# Sequence changes in a minibinder against ferrous iron transport protein A

The target was ferrous iron transport protein A from Peptococcus.

Target sequence: MSFLQGTAEDAIDATSTVNQVGMRVPLMQVQRGETVRVVKIGGRDATRRHLTELGFVPDAAVTVVTESNGNLICEVKGVRIGLDTELAKRITVIV

Starting binder sequence: GIKSLEIKIEKDKSGDGYRILLIFEDENGDEYRAVAIESKRKLKKKKRFRIFDVYDKNNKEILVILAKDLKEVEKFFDEFLKQQ

Structure prediction before any mutation:
Amino acid sequence: MSFLQGTAEDAIDATSTVNQVGMRVPLMQVQRGETVRVVKIGGRDATRRHLTELGFVPDAAVTVVTESNGNLICEVKGVRIGLDTELAKRITVIV
Amino acid sequence: GIKSLEIKIEKDKSGDGYRILLIFEDENGDEYRAVAIESKRKLKKKKRFRIFDVYDKNNKEILVILAKDLKEVEKFFDEFLKQQ
Repeated sequence: MSFLQGTAEDAIDATSTVNQVGMRVPLMQVQRGETVRVVKIGGRDATRRHLTELGFVPDAAVTVVTESNGNLICEVKGVRIGLDTELAKRITVIV
Repeated sequence: GIKSLEIKIEKDKSGDGYRILLIFEDENGDEYRAVAIESKRKLKKKKRFRIFDVYDKNNKEILVILAKDLKEVEKFFDEFLKQQ
């Protein structure tokens, strides 16, 4: 089952998609240059607390600045933050 | 790239903890510092993510790294330098 198709039907229903049905993906799958919104952070409490302290809270805007070998540099609240693949997998965003 | 790296652990004067301090020198001789604050009890903990705030020579914060070990901090900083 695929929810990553990006078809003409998606364009027709854009208003409904924005308000009710977003694509929920891990941050690691977001393309360079894209800005997305945080849905939730998975994982253990200590690591989740660190991510929350850095600004990864529900509805926060996150921009992926670069991606290299599974490592992300992203921007949250004007601060550049380096995250490895393990951490980027834990951050669910809506596109 | 990174030309040299020095690691220091020192008592944090602004609090009751310790500073894990990485001092980087790039190929132009410019100095950067990555700093994590940790309690004495947790200073020796392994495989725990810590927040490293990275500052340039003018004490401007330029990057934050969430890393489990010092090699990861070095790796992310090297990648950051390539992006400048």

All structures, and all judgments of whether a change strengthened, weakened or maintained binding, were computed rather than measured.

## 1. Position 72

Changing E to K at position 72, in the binder's helix, greatly improved predicted binding. Binder E72 had placed a negative charge near target D84, whereas K72 made only marginal contact with target N71 and D84. The gain probably came more from relieving repulsion than from any new interaction. This variant became the reference, the design on which further changes were made and judged.

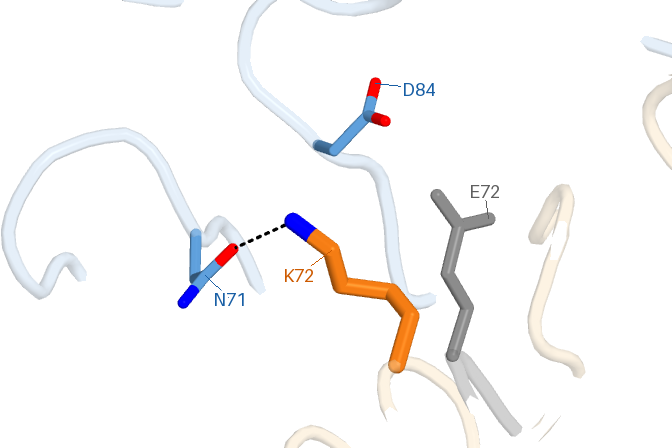
E to K at position 72 beside target N71 and D84, with the old side chain gray, the new one orange and target residues blue. Here and below, any dashes link polar atoms that lie close in one sampled model; the text follows the consensus of the predictions, so the two can differ.

## 2. Positions 65, 79 and 80

A variant combining I to G at position 65, E to D at position 79 and F to Y at position 80 ranked far worse. In the reference, all three binder residues had only grazed the target: I65 at G82, E79 at T66, S68 and I73, and F80 at I73 and R80. No reliable complex was obtained for the variant. Glycine may have destabilized binder strand 5, but its effect was not isolated.

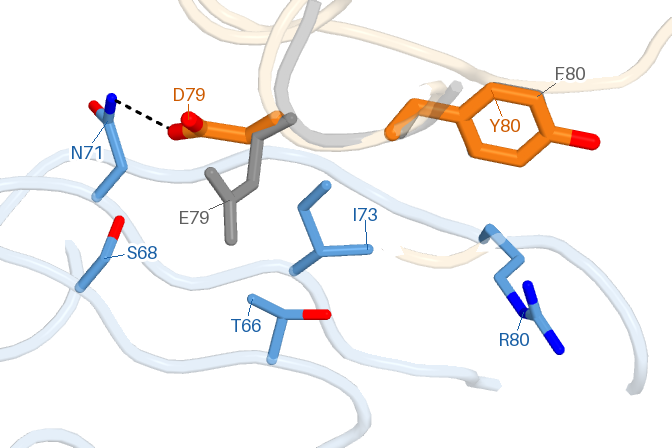
E to D at position 79 and F to Y at position 80, with target T66, S68, I73 and R80.

## 3. Positions 64 and 66

With V to L at position 64 and L to F at position 66, predicted binding was reduced. Both strand 5 residues kept their backbone hydrogen bonds, position 64 to target R80 and G82 and position 66 to G82. Binder L64 added contacts with target V79 and I81, and F66 with target T47, L54 and I81. More contact thus brought no benefit, possibly because the added bulk fitted poorly beside the paired strands.

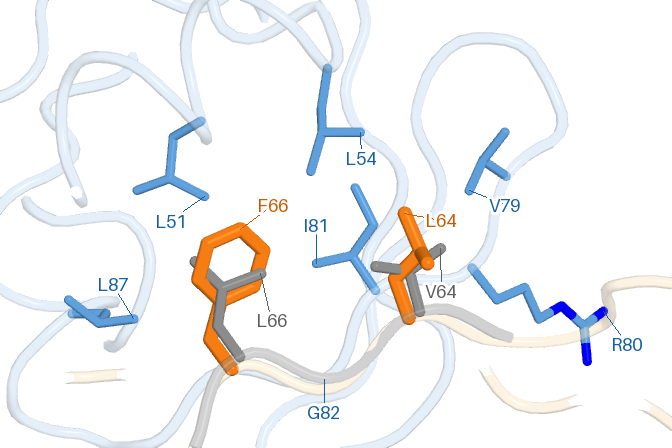
V to L at position 64 and L to F at position 66, with target L51, L54, V79, I81 and L87.

## 4. Positions 66 and 72

Pairing L to F at position 66 with K to P at position 72 left predicted binding essentially unchanged, and the reference was retained. Binder F66 made the same broad contacts as in variant 3, while P72 lost the lysine's faint contact with target N71 and D84. Lysine itself therefore seemed dispensable. The result also cast suspicion on binder L64 in variant 3, although the two present changes might have offset each other.

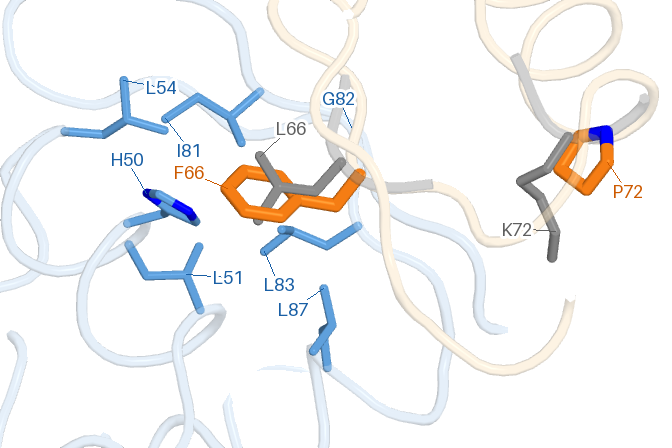
L to F at position 66 and K to P at position 72, with target H50, L51, L54, I81, L83 and L87.

## 5. Positions 51, 68 and 76

The variant with I to S at position 51, K to R at position 68 and F to L at position 76 ranked level with the reference and was not kept. Binder S51 lost contact with target H50, and R68 preserved the salt bridge to target E86. Binder L76 still lay against target N71, G82 and L83 but no longer reached I73 or D84. These losses were either minor or compensated, perhaps by a new hydrogen bond from binder E79 to target T66.

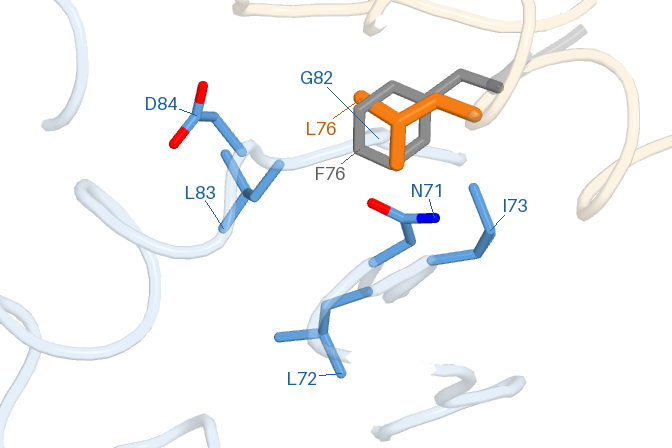
F to L at position 76, with target N71, I73, G82, L83 and D84.

## 6. Positions 63, 64 and 75

Changing L to F at position 63, V to L at position 64 and K to G at position 75 gave a binder expected to be weaker. Binder F63 kept contact with target R80 but lost I81, L64 added target V79, and position 75 still only brushed target N71. The lost packing, the larger residue at 64 and a glycine within the helix were all plausible causes.

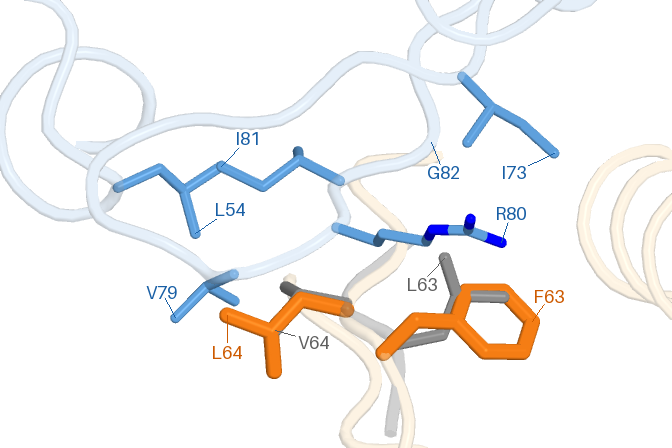
L to F at position 63 and V to L at position 64, with target L54, V79, R80 and I81.

## 7. Positions 49 and 66

After changes of F to L at position 49 and L to W at position 66, predicted binding fell sharply. Binder F49 had rested against target T47, D84, E86 and L87, and L66 against target H50, L51, L83 and L87. The variant could not be placed on the target with confidence. Tryptophan may have been too large for this mostly hydrophobic site, or the ring at position 49 may have been needed.

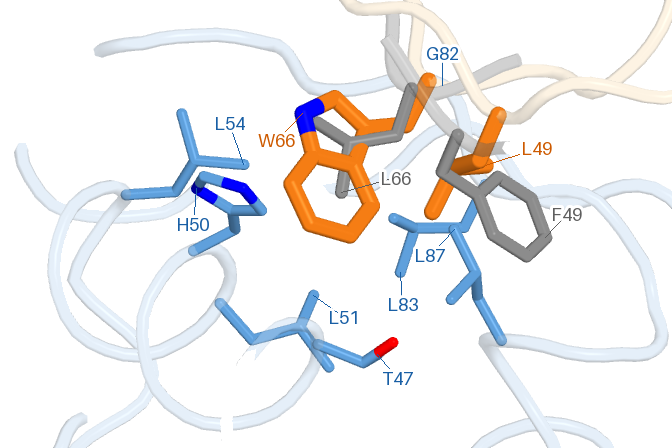
F to L at position 49 and L to W at position 66, with target T47, H50, L51, L83 and L87.

## 8. Positions 62 and 64

The combination of I to G at position 62 and V to Q at position 64 ranked far below the reference. Binder I62 had scarcely reached target R80, whereas V64 had contacted target L54 and paired with the target backbone. The variant's binding mode was uncertain. A polar side chain facing leucine and a flexible glycine in the strand could each have disrupted the pairing.

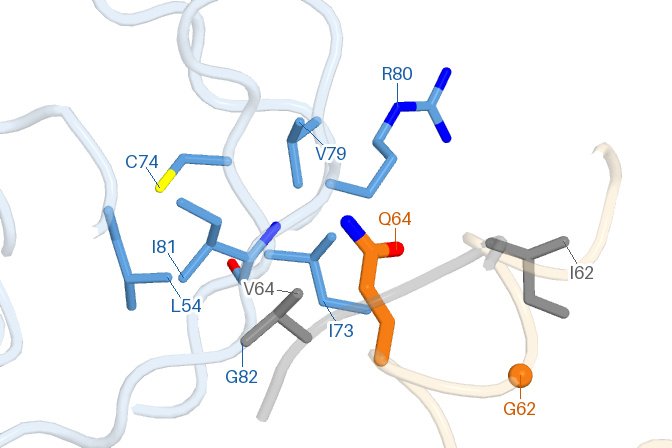
I to G at position 62 and V to Q at position 64, overlaid on the reference pose with target L54, V79, R80 and G82.

## 9. Positions 63 and 76

With L to K at position 63 and F to Y at position 76, the design was expected to be a much weaker binder. Binder L63 had lain against target R80 and I81, and F76 had covered target N71, I73 and G82 through D84. No trustworthy complex emerged. Lysine would have brought a like charge near target R80, and tyrosine a hydroxyl into a packed site, so either might have contributed.

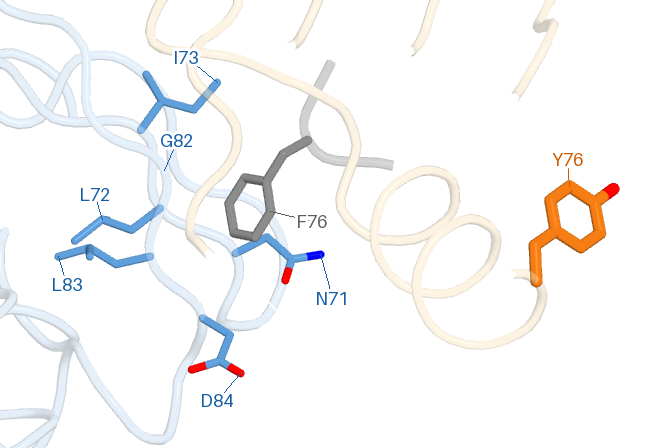
F to Y at position 76, overlaid on the reference pose with target N71, I73, G82, L83 and D84.

## 10. Position 63

The single change of L to V at position 63 greatly reduced predicted binding. Valine retained contact with target R80 but lost I81, as phenylalanine had in variant 6. Hydrophobicity alone was evidently insufficient, and leucine's length and shape appeared to suit this stretch of the target strand.

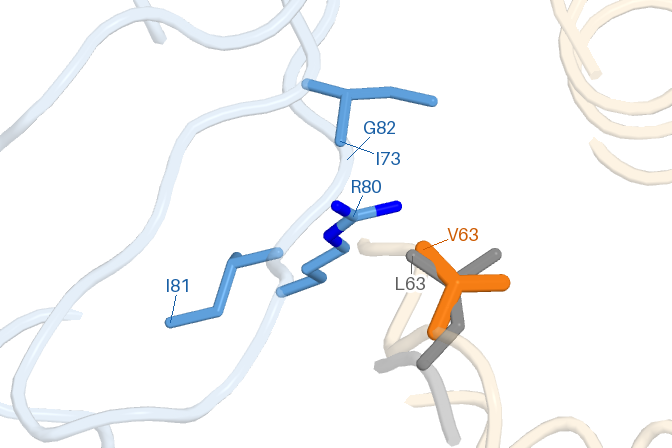
L to V at position 63, with target I73, R80, I81 and G82.

## 11. Positions 42 and 49

A variant carrying K to D at position 42 and F to Y at position 49 ranked better and became the reference. Binder Y49 preserved the ring's contacts with target T47, D84, E86 and L87 and added hydrogen bonds to D84 and E86. Loop position 42 had no persistent target contact in either form. A hydroxyl beside two acidic residues was the likelier explanation, though the altered charge could also have contributed.

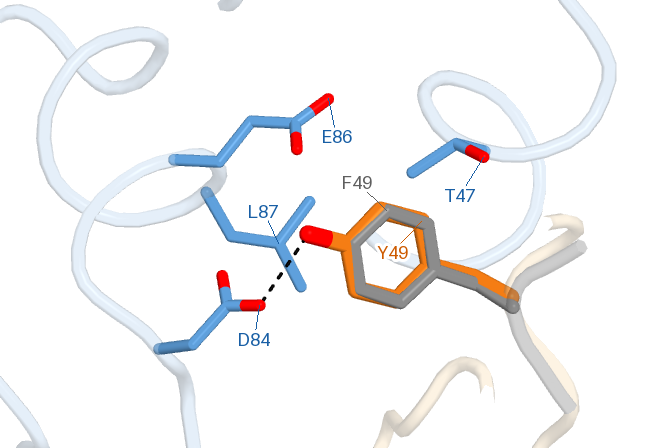
F to Y at position 49, with target T47, D84, E86 and L87.

## 12. Positions 11, 51 and 79

Changing K to V at position 11, I to L at position 51 and E to L at position 79 improved predicted binding, and all three changes were carried forward. Where binder E79 had only skimmed the surface, L79 settled against target T66, S68, N71 and I73, and nearby binder Q83 gained a hydrogen bond to target T66. Binder position 51 shifted its contact from target H50 to L54, while position 11 stayed outside the interface. Closer packing of the helix was a plausible cause, but no change was tested alone.

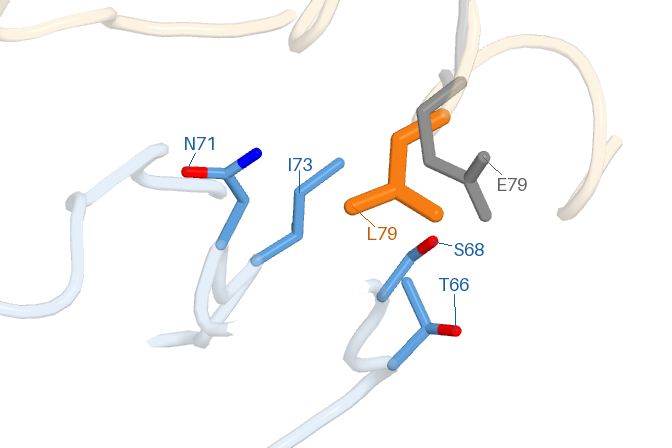
E to L at position 79, with target T66, S68, N71 and I73.

## 13. Positions 62 and 66

The variant with I to L at position 62 and L to Q at position 66 ranked worse. Position 62 remained in marginal contact with target R80. Binder Q66 kept the backbone hydrogen bond to target G82 and the contact with L87, but lost target H50, L51, L54 and L83. Binder L63 also lost target I81, and L79 lost target N71, although V64 gained I81. A polar amide was probably a poor match for the target's leucine cluster.

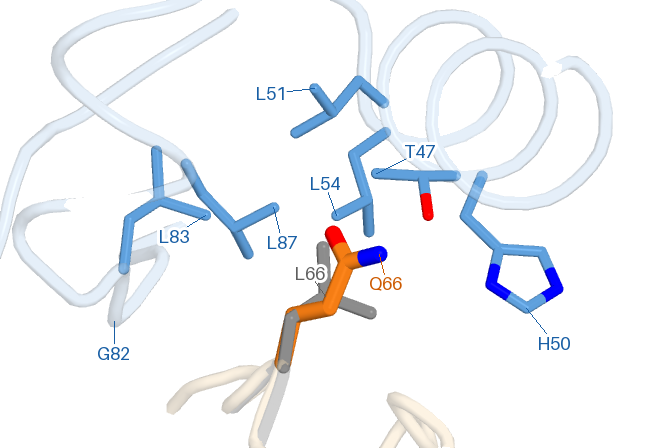
L to Q at position 66, with target H50, L51, L54, G82, L83 and L87.

## 14. Positions 49, 51 and 76

Together, Y to F at position 49, L to Y at position 51 and F to Y at position 76 strongly reduced predicted binding. Binder F49 lost the hydrogen bonds to target D84 and E86 and the contact with T47. Binder Y51 touched target H50 and L54, while L66 lost H50 and F80 lost target I73. Although binder Y76 formed hydrogen bonds to the backbone of target L83 and D84, these apparently could not offset the losses or the cost of burying a hydroxyl.

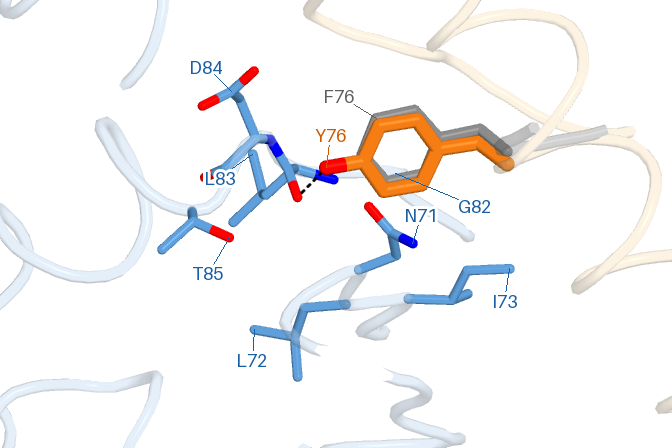
F to Y at position 76, with target N71, G82, L83 and D84.

## 15. Positions 40 and 76

With K to A at position 40 and F to L at position 76, the variant was expected to be a stronger binder and replaced the reference. Loop position 40 made no lasting target contact before or after. Binder L76 kept target N71, G82 and L83 and gave up D84, which binder K72 now contacted. Binder L79 gained target L72, while L66 lost target L54 and L83. The smaller side chain may have let the helix settle differently, but it had brought no net gain in variant 5, so the benefit could have depended on binder L79 or come from A40.

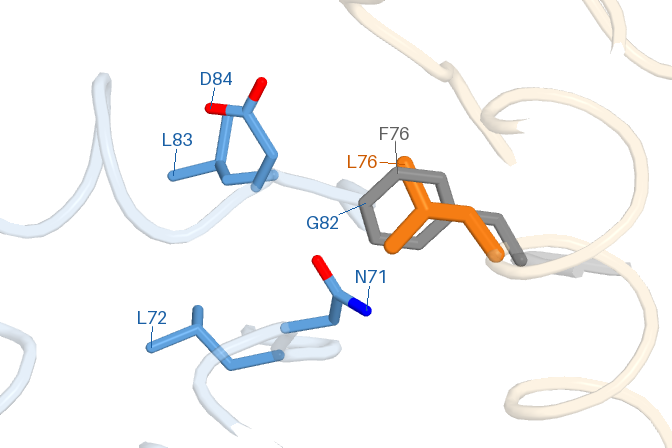
F to L at position 76, with target N71, L72, G82, L83 and D84.

## 16. Positions 15 and 47

Changes of G to R at position 15 and K to G at position 47 made no appreciable difference to predicted binding and were not adopted. Both positions lay in binder loops that did not consistently touch the target, which probably explained their tolerance.

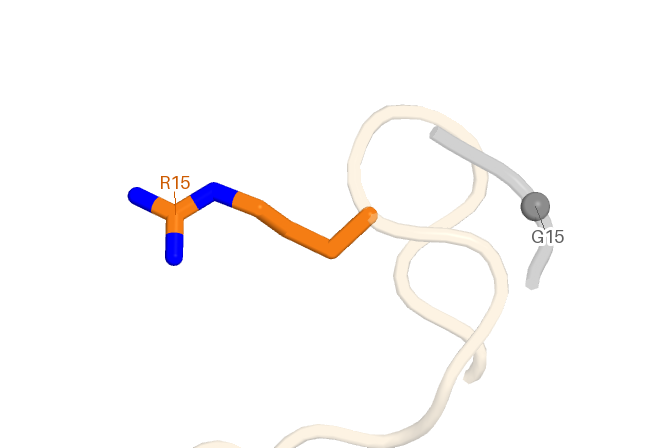
G to R at position 15, with the reference binder overlaid on the variant's pose and no target residue near enough to draw.

## 17. Position 83

The change of Q to L at position 83 ranked about the same as the reference and was not retained. Binder Q83 had contacted target T66, and the leucine additionally reached target V65 and I73. Binder L63 meanwhile lost I73, suggesting that packing had merely been redistributed.

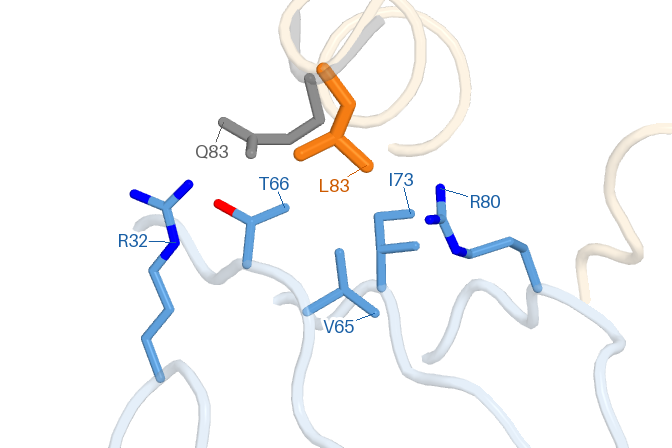
Q to L at position 83, with target V65, T66, I73 and R80.

## Final design and target preferences

Variant 15 was the best design overall, ranking far better than the start with a confidently predicted interface. It carried K to V at position 11, K to A at position 40, K to D at position 42, F to Y at position 49, I to L at position 51, E to K at position 72, F to L at position 76 and E to L at position 79.

Final binder sequence: GIKSLEIKIEVDKSGDGYRILLIFEDENGDEYRAVAIESARDLKKKKRYRLFDVYDKNNKEILVILAKDLKKVEKLFDLFLKQQ

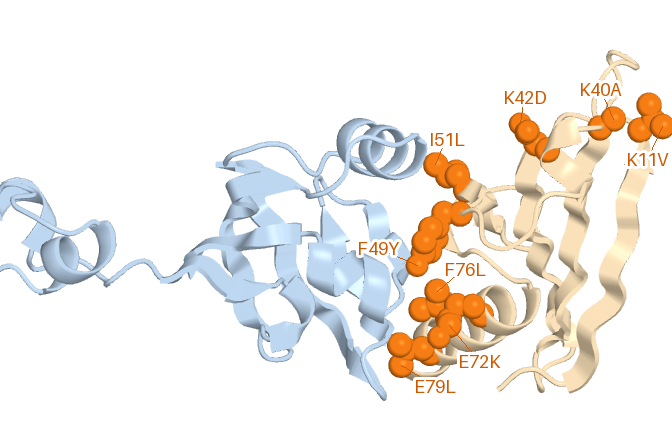
The final complex, with the target pale blue, the binder pale orange and side chains that differ from the start as orange spheres.

The predictions favored a binder strand paired with the backbone of target R80 and G82 and carrying closely fitted aliphatic side chains. These were L63 against target I81, V64 against target L54, and L66 against target H50, L51 and L87. On the binder helix, they favored a design with leucines at 76 and 79, covering the target around N71 and I73. Near the acidic target residues D84 and E86, the preferred arrangement was a hydrogen-bonding tyrosine at binder position 49, a basic residue at 68 and a non-acidic one at 72.

The predictions argued most directly against glutamate at binder position 72 and valine at 63. Evidence from combined changes also disfavored lysine or phenylalanine at 63, leucine or glutamine at 64, glutamine or tryptophan at 66, tyrosine at 76, and glycine within the pairing strand.